Mutations in a minibinder designed against an archaeal DsrE family protein

Target sequence: MSCWILPKMEKSLHSQLRRFNNLREGIKMVKYTFLVCTEPYKYEAIDSMLNIAEAILKKGNEIRGFFFFGSGVYNIKRDINPGTTCRNIPERLEKFIMKHNIKAVGCSTWISMTGLKSECFIDGAYEEGLGDLSNWVSESEKLIVFGAGG

Starting binder sequence: MSEYEEEFLLSFLESASVSNGGEVDEEVVERAKDLMKAVKEVSSPEVYEFYMKIVENGDKIIVVSENVDEEKVIERI

Modelled complex:
């Protein structure tokens, strides 16, 4: 009984000691904001975003949120038909934000202009104005931008 | 809100950052600030302030595009 428990205790203790050492040495957690202007199926952008986001979380860092702007607001629309050769990007995004409790926000101006209705949002997504993005950028150490020029 | 101004700044940052793995150096930030001066009088105050906040935080920015290696970005985070 005790033999199989020792490896788990060692891993847990190692993780706690590493976190203590990071705090003691002043290693600061890095907070990231994502600004996403890329429509769902452009050059694998959202897949890359989620891979990068996963890596951020695995390193113990924080994601302030995903802010969708311009054509990027279509990433939070539930009913996009991806066809037979494309995966369902809004569904993948929905699963990720729900799993990790990450804010996903569409720019309200662009949502209004495109006619996208809030009842069509993926679960966990909502709309806000550019003031939220401005605050997120101020709170974050890094800003990752997708779809410049889109 | 003007589509022209929004797309112009982000396209500029994307083009100027490709050779640097998506990172925006100080020279690019200063050029972006000069570009924003040219559009200041035609932008709404909210749009202008938003883009100036992005440009003022340019040393924080990583632009990810088709031509930027995802693995290289992951190594830097």
């Amino acid at each position: 009984m005790s033999c199989w428990i020792l490896p788990k205790m060692e891993k847990s203790l190692h993780s706690q000691l590493r976190r203590f050492n990071n705090l003691r040495e002043g290693i600061k957690m890095v907070k990231y904001t994502f600004l996403v202007c890329t429509e769902p199926y452009k050059y694998e952008a959202i897949d890359s975003m989620l891979n990068i986001a996963e890596a951020i979380l695995k390193k113990g860092n924080e994601i302030r949120g995903f802010f969708f702007f311009g054509s990027g607001v279509y990433n939070i629309k539930r009913d996009i038909n991806p066809g037979t050769t494309c995966r369902n990007i809004p569904e993948r995004l929905e699963k990720f934000i729900m799993k990790h409790n990450i804010k996903a926000v569409g720019c309200s101006t662009w949502i209004s202009m495109t006619g996208l209705k809030s009842e069509c949002f993926i679960d966990g997504a909502y709309e806000e104005g550019l003031g939220d993005l401005s605050n997120w950028v101020s709170e974050s150490e890094k800003l990752i931008v997708f779809g410049a020029g889109g | 809100m003007s589509e022209y101004e929004e797309e112009f700044l982000l396209s500029f940052l994307e083009s100027a950052s490709v050779s640097n793995g998506g990172e925006v150096d100080e020279e690019v930030v200063e050029r972006a600030k000069d570009l924003m001066k040219a559009v200041k009088e035609v932008s709404s105050p909210e749009v202008y302030e938003f883009y100036m906040k992005i440009v003022e935080n340019g040393d924080k920015i990583i632009v990810v595009s088709e031509n930027v290696d995802e693995e290289k970005v992951i190594e830097r985070i």

The site comprises the target's strand around L143–F146 and the helices on either side. In the 77-residue binder, K60–V64 pair with that strand, helix 3 lies against target L130–S138, and helix 4 and the C-terminus cover target S48–K59. All structures and effects come from computation, not experiment. Residues belong to the binder unless labelled as the target's, and the starting design serves as the first lead.

The first mutant combines S11D, F50I, V64E and I77L. S11 grazes target A148, F50 rests on target L130 and L133, V64 meets target Y43, V145 and F146, and I77 lies among target Y32, I52, A55 and I56. Together the mutations seem to diminish predicted affinity. The pose shifts, and although L77 keeps those neighbours, I50 leaves target L133 and E64 loses a backbone hydrogen bond to target Y43. Charge beside target F146 may be costly.

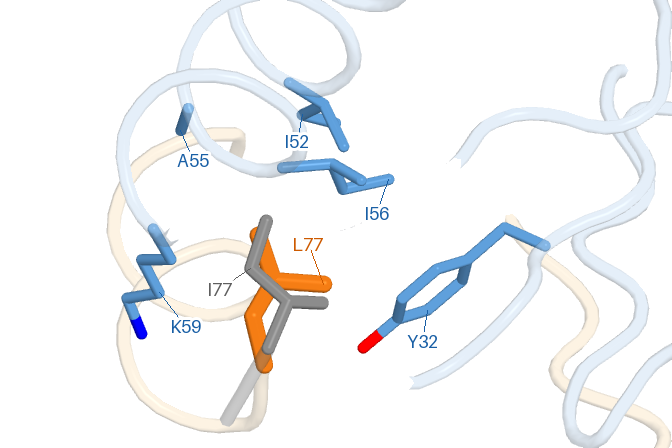
I77L near target Y32, I52, A55, I56 and K59, with the old side chain gray, the new one orange and target residues blue. The close-ups each come from a single predicted structure, whose polar contacts are dashed; the discussion ignores those that don't recur across predictions.

Next come E23V, E46S, K53L and I61V. Neither glutamate holds a steady contact, K53 touches target S134 and hydrogen-bonds to target S138, and I61 rests on target L143. For this binder, the set helps predicted binding, and it becomes the current lead. L53 trades the hydrogen bond for contact with target L133, V61 keeps its partner, and F50 now reaches target L35 and F69. Better nonpolar packing along helix 3 is a plausible cause, though no mutation is isolated.

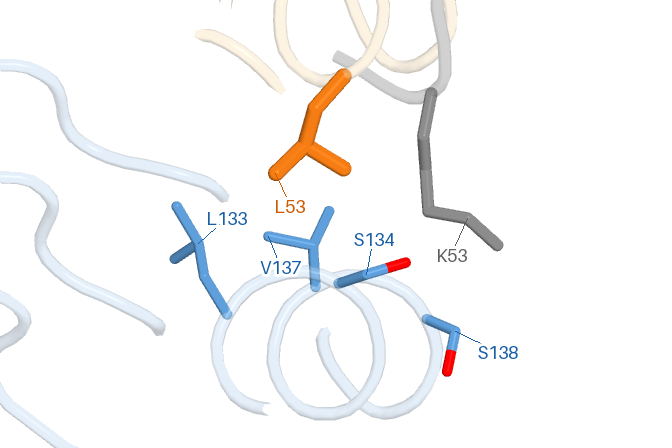
K53L beside target L133, S134, V137 and S138.

E66Y replaces a loop glutamate lying against target Y43. Predicted affinity after this mutation stands far below that of the current lead. No reliable pose emerges, so the cause is uncertain, but the loop may not accommodate a rigid aromatic ring.

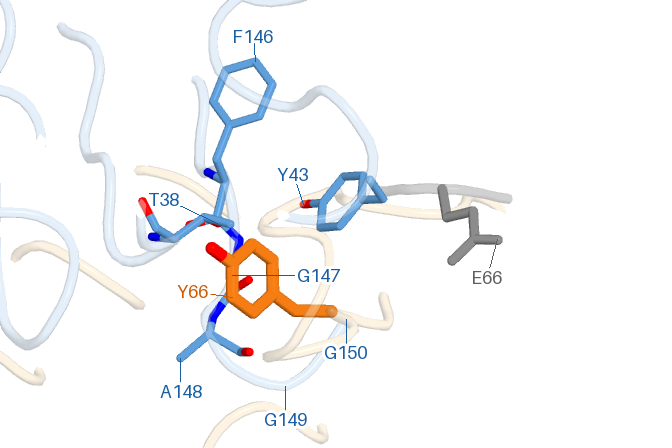
E66Y overlaid on the lead's pose, near target Y43 and F146–G150.

F50L alters the residue now touching target L35, F69 and L130. Computationally, this mutant binds favorably compared with the current lead and replaces it. L50 retains target L35 and F69, V47 gains target F69, E49 meets target L130, and S46 hydrogen-bonds to target W110. The smaller, still hydrophobic leucine probably lets helix 3 settle more closely.

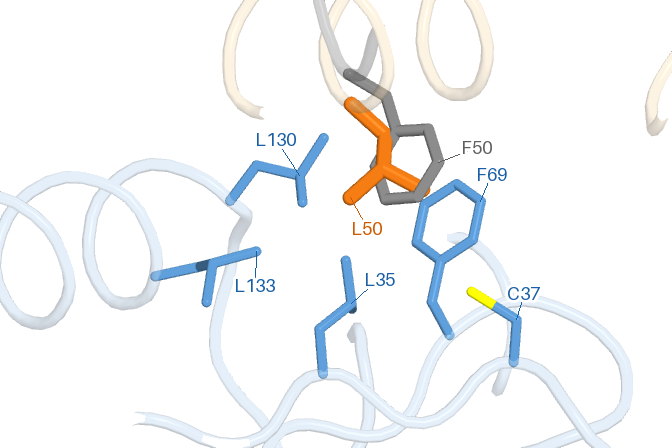
F50L among target L35, C37, F69, L130 and L133.

N57A, E66D and V73H change residues that contact target V137, Y43 and I52, respectively. The model flags this mutant as probably much looser than the current lead. D66 gains a salt bridge to target K42, but A57 and H73 only skim their partners, and V61 and V64 lose packing. The new charge pair apparently cannot offset these losses.

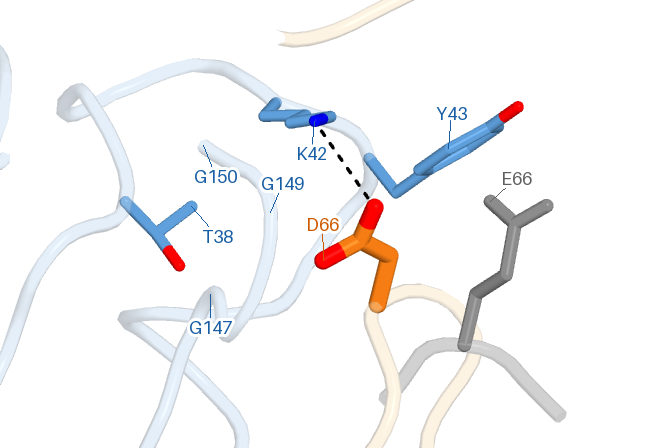
E66D near target T38, K42 and Y43.

Another mutant carries E7T, L53F, V61T and E70T. E7 has no stable partner, L53 touches target L133 and S134, V61 meets target L143, and E70 hydrogen-bonds to target S48 and N51. For this variant, the computed strength of binding shrinks. F53 adds target V137, but the more polar T61 only brushes target L143, and the short T70 misses target N51. Either loss could contribute.

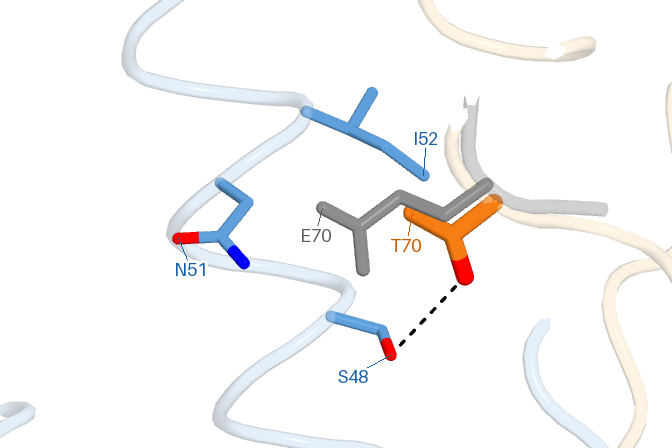
E70T beside target S48, N51 and I52.

L9Y, Y51R and I54V involve two residues without steady target contacts and I54, which rests on target L35. They seem to diminish predicted affinity sharply. The binder adopts a different pose, with Y9 hydrogen-bonded to the backbone of target G149 and V54 out of contact. Lost packing or a disturbed binder core may be responsible.

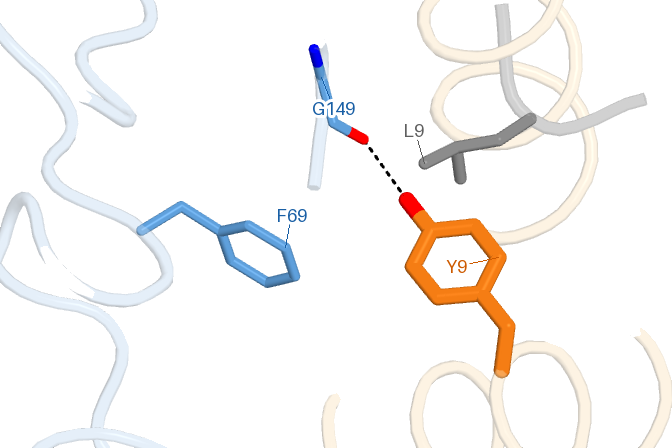
L9Y near target F69 and G149, with the earlier binder overlaid on the mutant's pose.

V63A trims a strand residue that only grazes target V145. For this binder, it greatly hinders predicted binding. A63 makes the same slight contact, yet V61 loses target L143 and V64 loses target I52. Valine suits β-strands better than alanine and probably holds its neighbours in place.

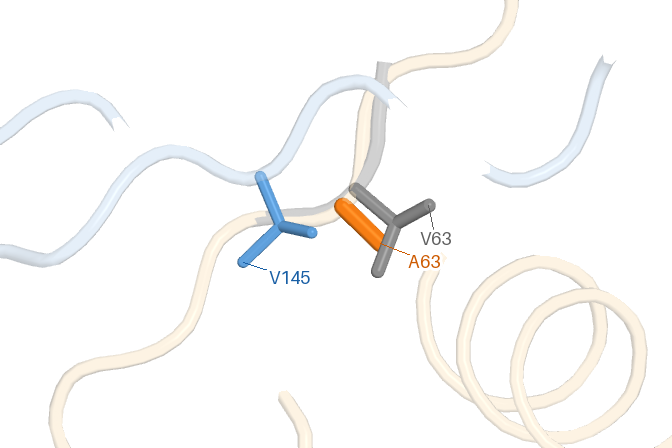
V63A beside target V145.

V47Y, L53W and V64M enlarge three residues. V47 touches target F69, L53 target L133 and S134, and V64 target I52 and F146. Predicted affinity after these mutations stands below that of the current lead. M64 preserves its contacts, but Y47 moves to target L130, W53 moves to target V137 and L143, and L50 leaves target L35. The large rings probably unseat helix 3.

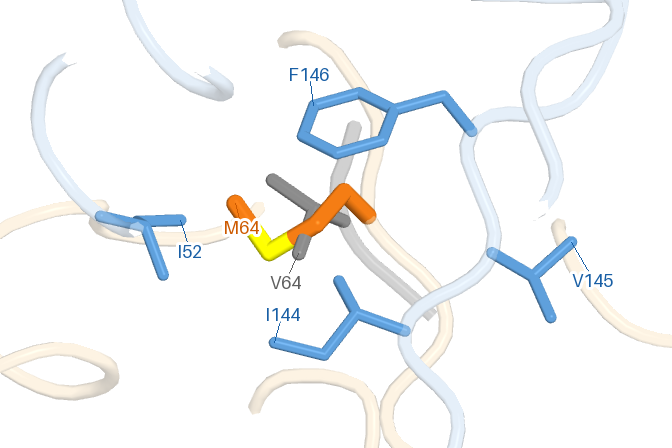
V64M near target I52, I144, V145 and F146.

S46T, L50V and K60L are tested together. S46 contacts target F69 and W110, L50 meets target L35 and F69, and K60 hydrogen-bonds to the backbone of target V137, S140 and L143. Computationally, the mutant binds very unfavorably compared with the current lead, and it has no dependable pose. Leucine cannot supply lysine's side-chain hydrogen bonds, and valine may be too short at position 50.

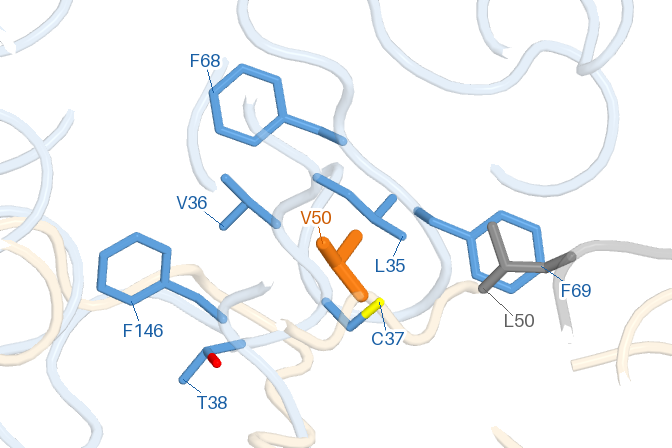
L50V overlaid on the lead's pose, near target L35, C37, F69 and F146.

L10W, L53V, N57L and K60E again involve K60, along with L10 on target C37 and G147, L53 on target L133 and S134, and N57 on target V137. The prediction is that this mutant is probably far looser than the current lead. Its placement is unresolved. Glutamate at position 60 would face backbone carbonyls and target E141, a likely repulsion, although the other mutations may also matter.

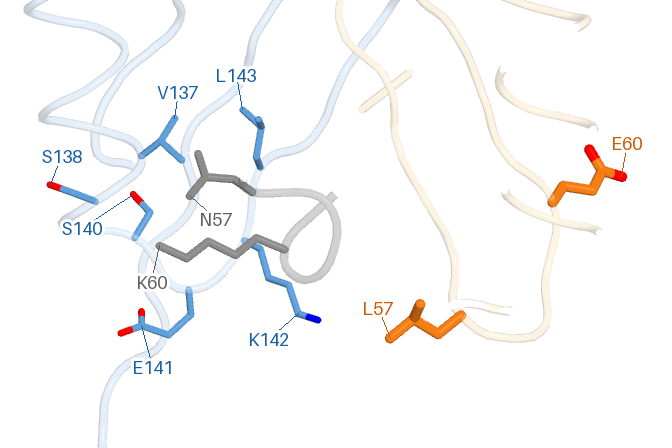
K60E and N57L overlaid on the lead's pose, near target V137, S138 and S140–L143.

E49D, E66P, N67D and I77V follow. E49 touches target L130, E66 meets target Y43, N67 has no steady partner, and I77 sits among target Y32, I52, A55, I56 and K59. For this variant, the expected strength of binding shrinks. P66 still meets target Y43, but D49 retreats from target L130 and V77 loses target A55 and K59. The shorter side chains probably cover less surface.

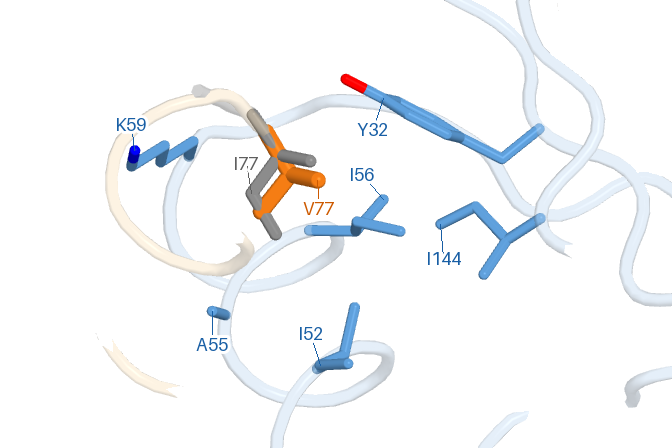
I77V among target Y32, I52, A55, I56 and K59.

S11V, I62W, V73G and I77E affect a light contact with target A148, backbone pairing with target L143 and V145, packing on target I52, and the C-terminal contacts, respectively. They seem to diminish predicted affinity severely. No trustworthy complex is obtained. Glycine may destabilize helix 4, glutamate brings charge to a hydrophobic patch, and tryptophan may crowd the strand.

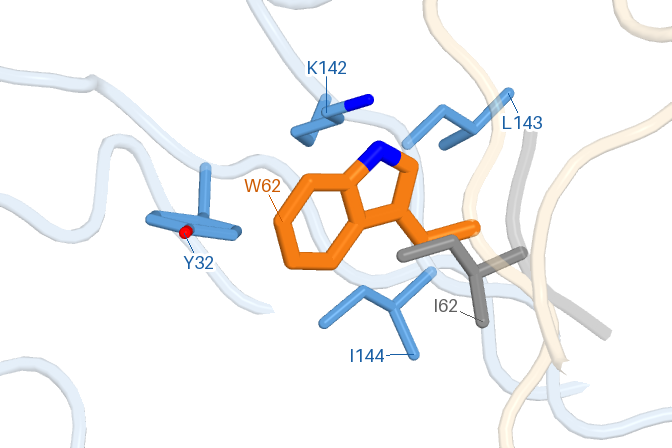
I62W overlaid on the lead's pose, near target Y32 and K142–I144.

I54L, V63T and E70D are conservative mutations at residues contacting target L35, target V145, and target S48 and N51, respectively. For this binder, they strongly hinder predicted binding. D70 keeps its hydrogen bonds, but L54 touches the target only lightly, and V61, V64 and I77 lose packing. The resemblance to V63A suggests that T63 contributes.

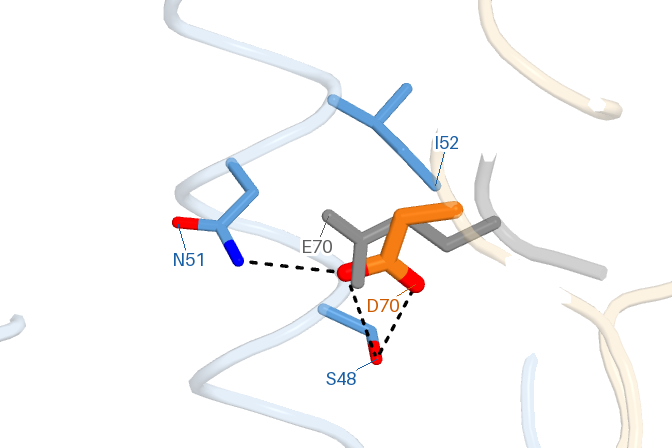
E70D beside target S48, N51 and I52.

V47I, E66L and I74M alter residues lying on target F69, target Y43, and target I52, A55 and K59, respectively. Predicted affinity after these mutations stands far below that of the current lead. L66 and M74 find extra neighbours, but the pose shifts, I47 loses contact, and hydrogen bonds to target W110 and K59 disappear. The new shapes may not fit the original arrangement.

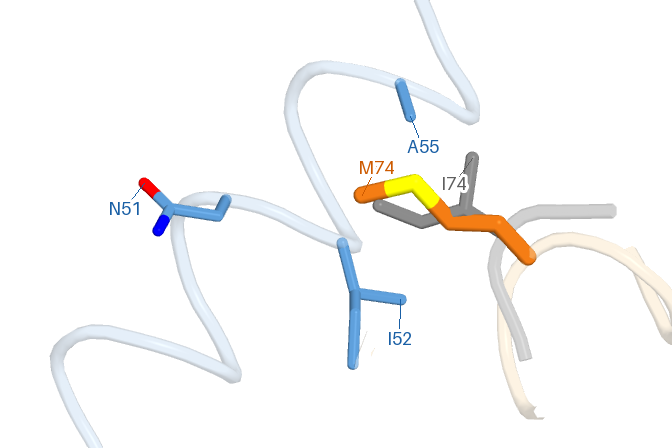
I74M near target N51, I52 and A55.

V47I is then made alone, enlarging the valine on target F69. Computationally, it binds much less favorably than the current lead. I47 keeps target F69 and adds target W110, so the contacts do not explain the drop. This mutation could by itself account for the preceding result.

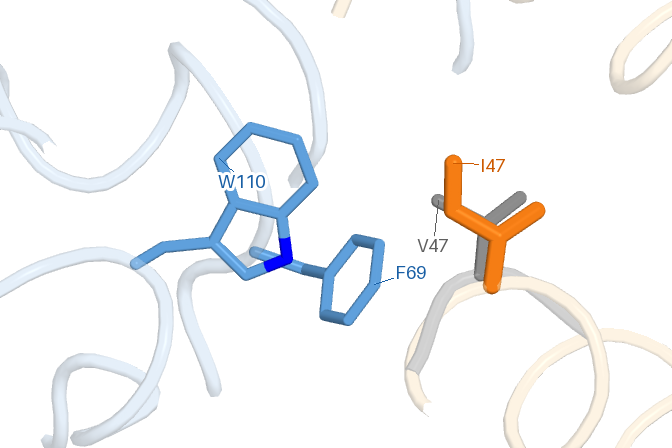
V47I beside target F69 and W110.

E7L, S11R and S46T change the unengaged E7, S11 near target A148, and S46, which touches target F69 and hydrogen-bonds to target W110. The model marks this mutant as probably tighter than the current lead, and it is carried forward. L7 now rests on target A148, R11 still only grazes it, and T46 exchanges the hydrogen bond for packing on target T109. Added nonpolar contact is the likely benefit. The earlier loss with S46T therefore probably owes more to L50V or K60L.

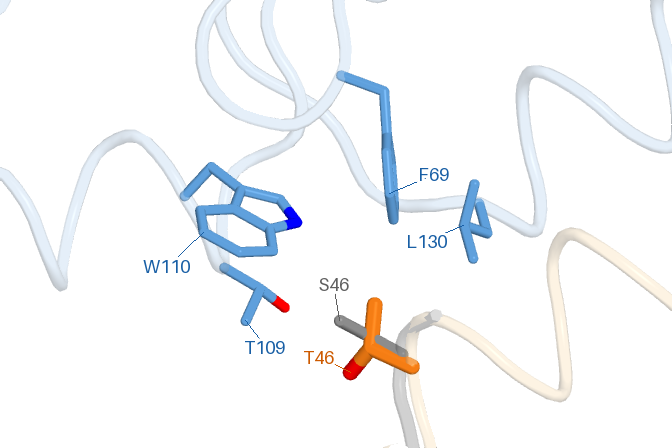
S46T among target F69, T109, W110 and L130.

This mutant is the best design overall, with a confidently modelled interface and much better predicted binding than the start. It carries E7L, S11R, E23V, E46T, F50L, K53L and I61V.

Final binder sequence: MSEYEELFLLRFLESASVSNGGVVDEEVVERAKDLMKAVKEVSSPTVYELYMLIVENGDKVIVVSENVDEEKVIERI

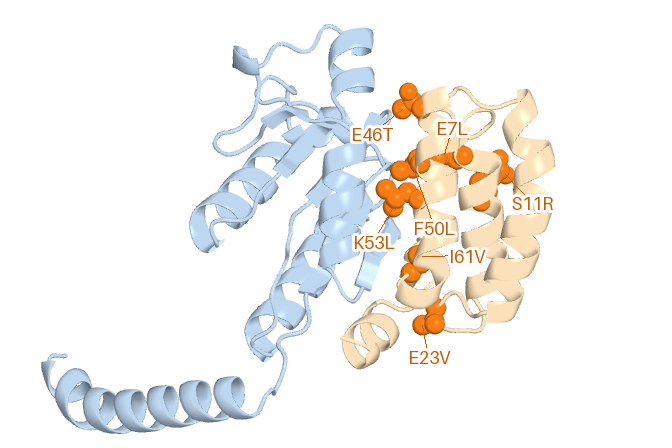
The final complex, with the target pale blue, the binder pale orange and side chains that differ from the start as orange spheres.

The predictions favor a binder that pairs its backbone with target L143 and V145 and packs moderately sized hydrophobic residues on both sides. Single mutations support leucine over phenylalanine at 50, valine over isoleucine at 47, valine over alanine at 63 and glutamate over tyrosine at 66. Grouped mutations less firmly favor L7, T46, L53 and I54 against the face bearing target L35, F69, L133 and A148, V61 and V64 along the strand, and V73, I74 and I77 around target I52. At the edges, the preferred polar residues are K60 against the target backbone and E70 against target S48 and N51. The predictions disfavor aromatic bulk on the contact face of helix 3, charge in hydrophobic patches, and shortening side chains that already reach their partners.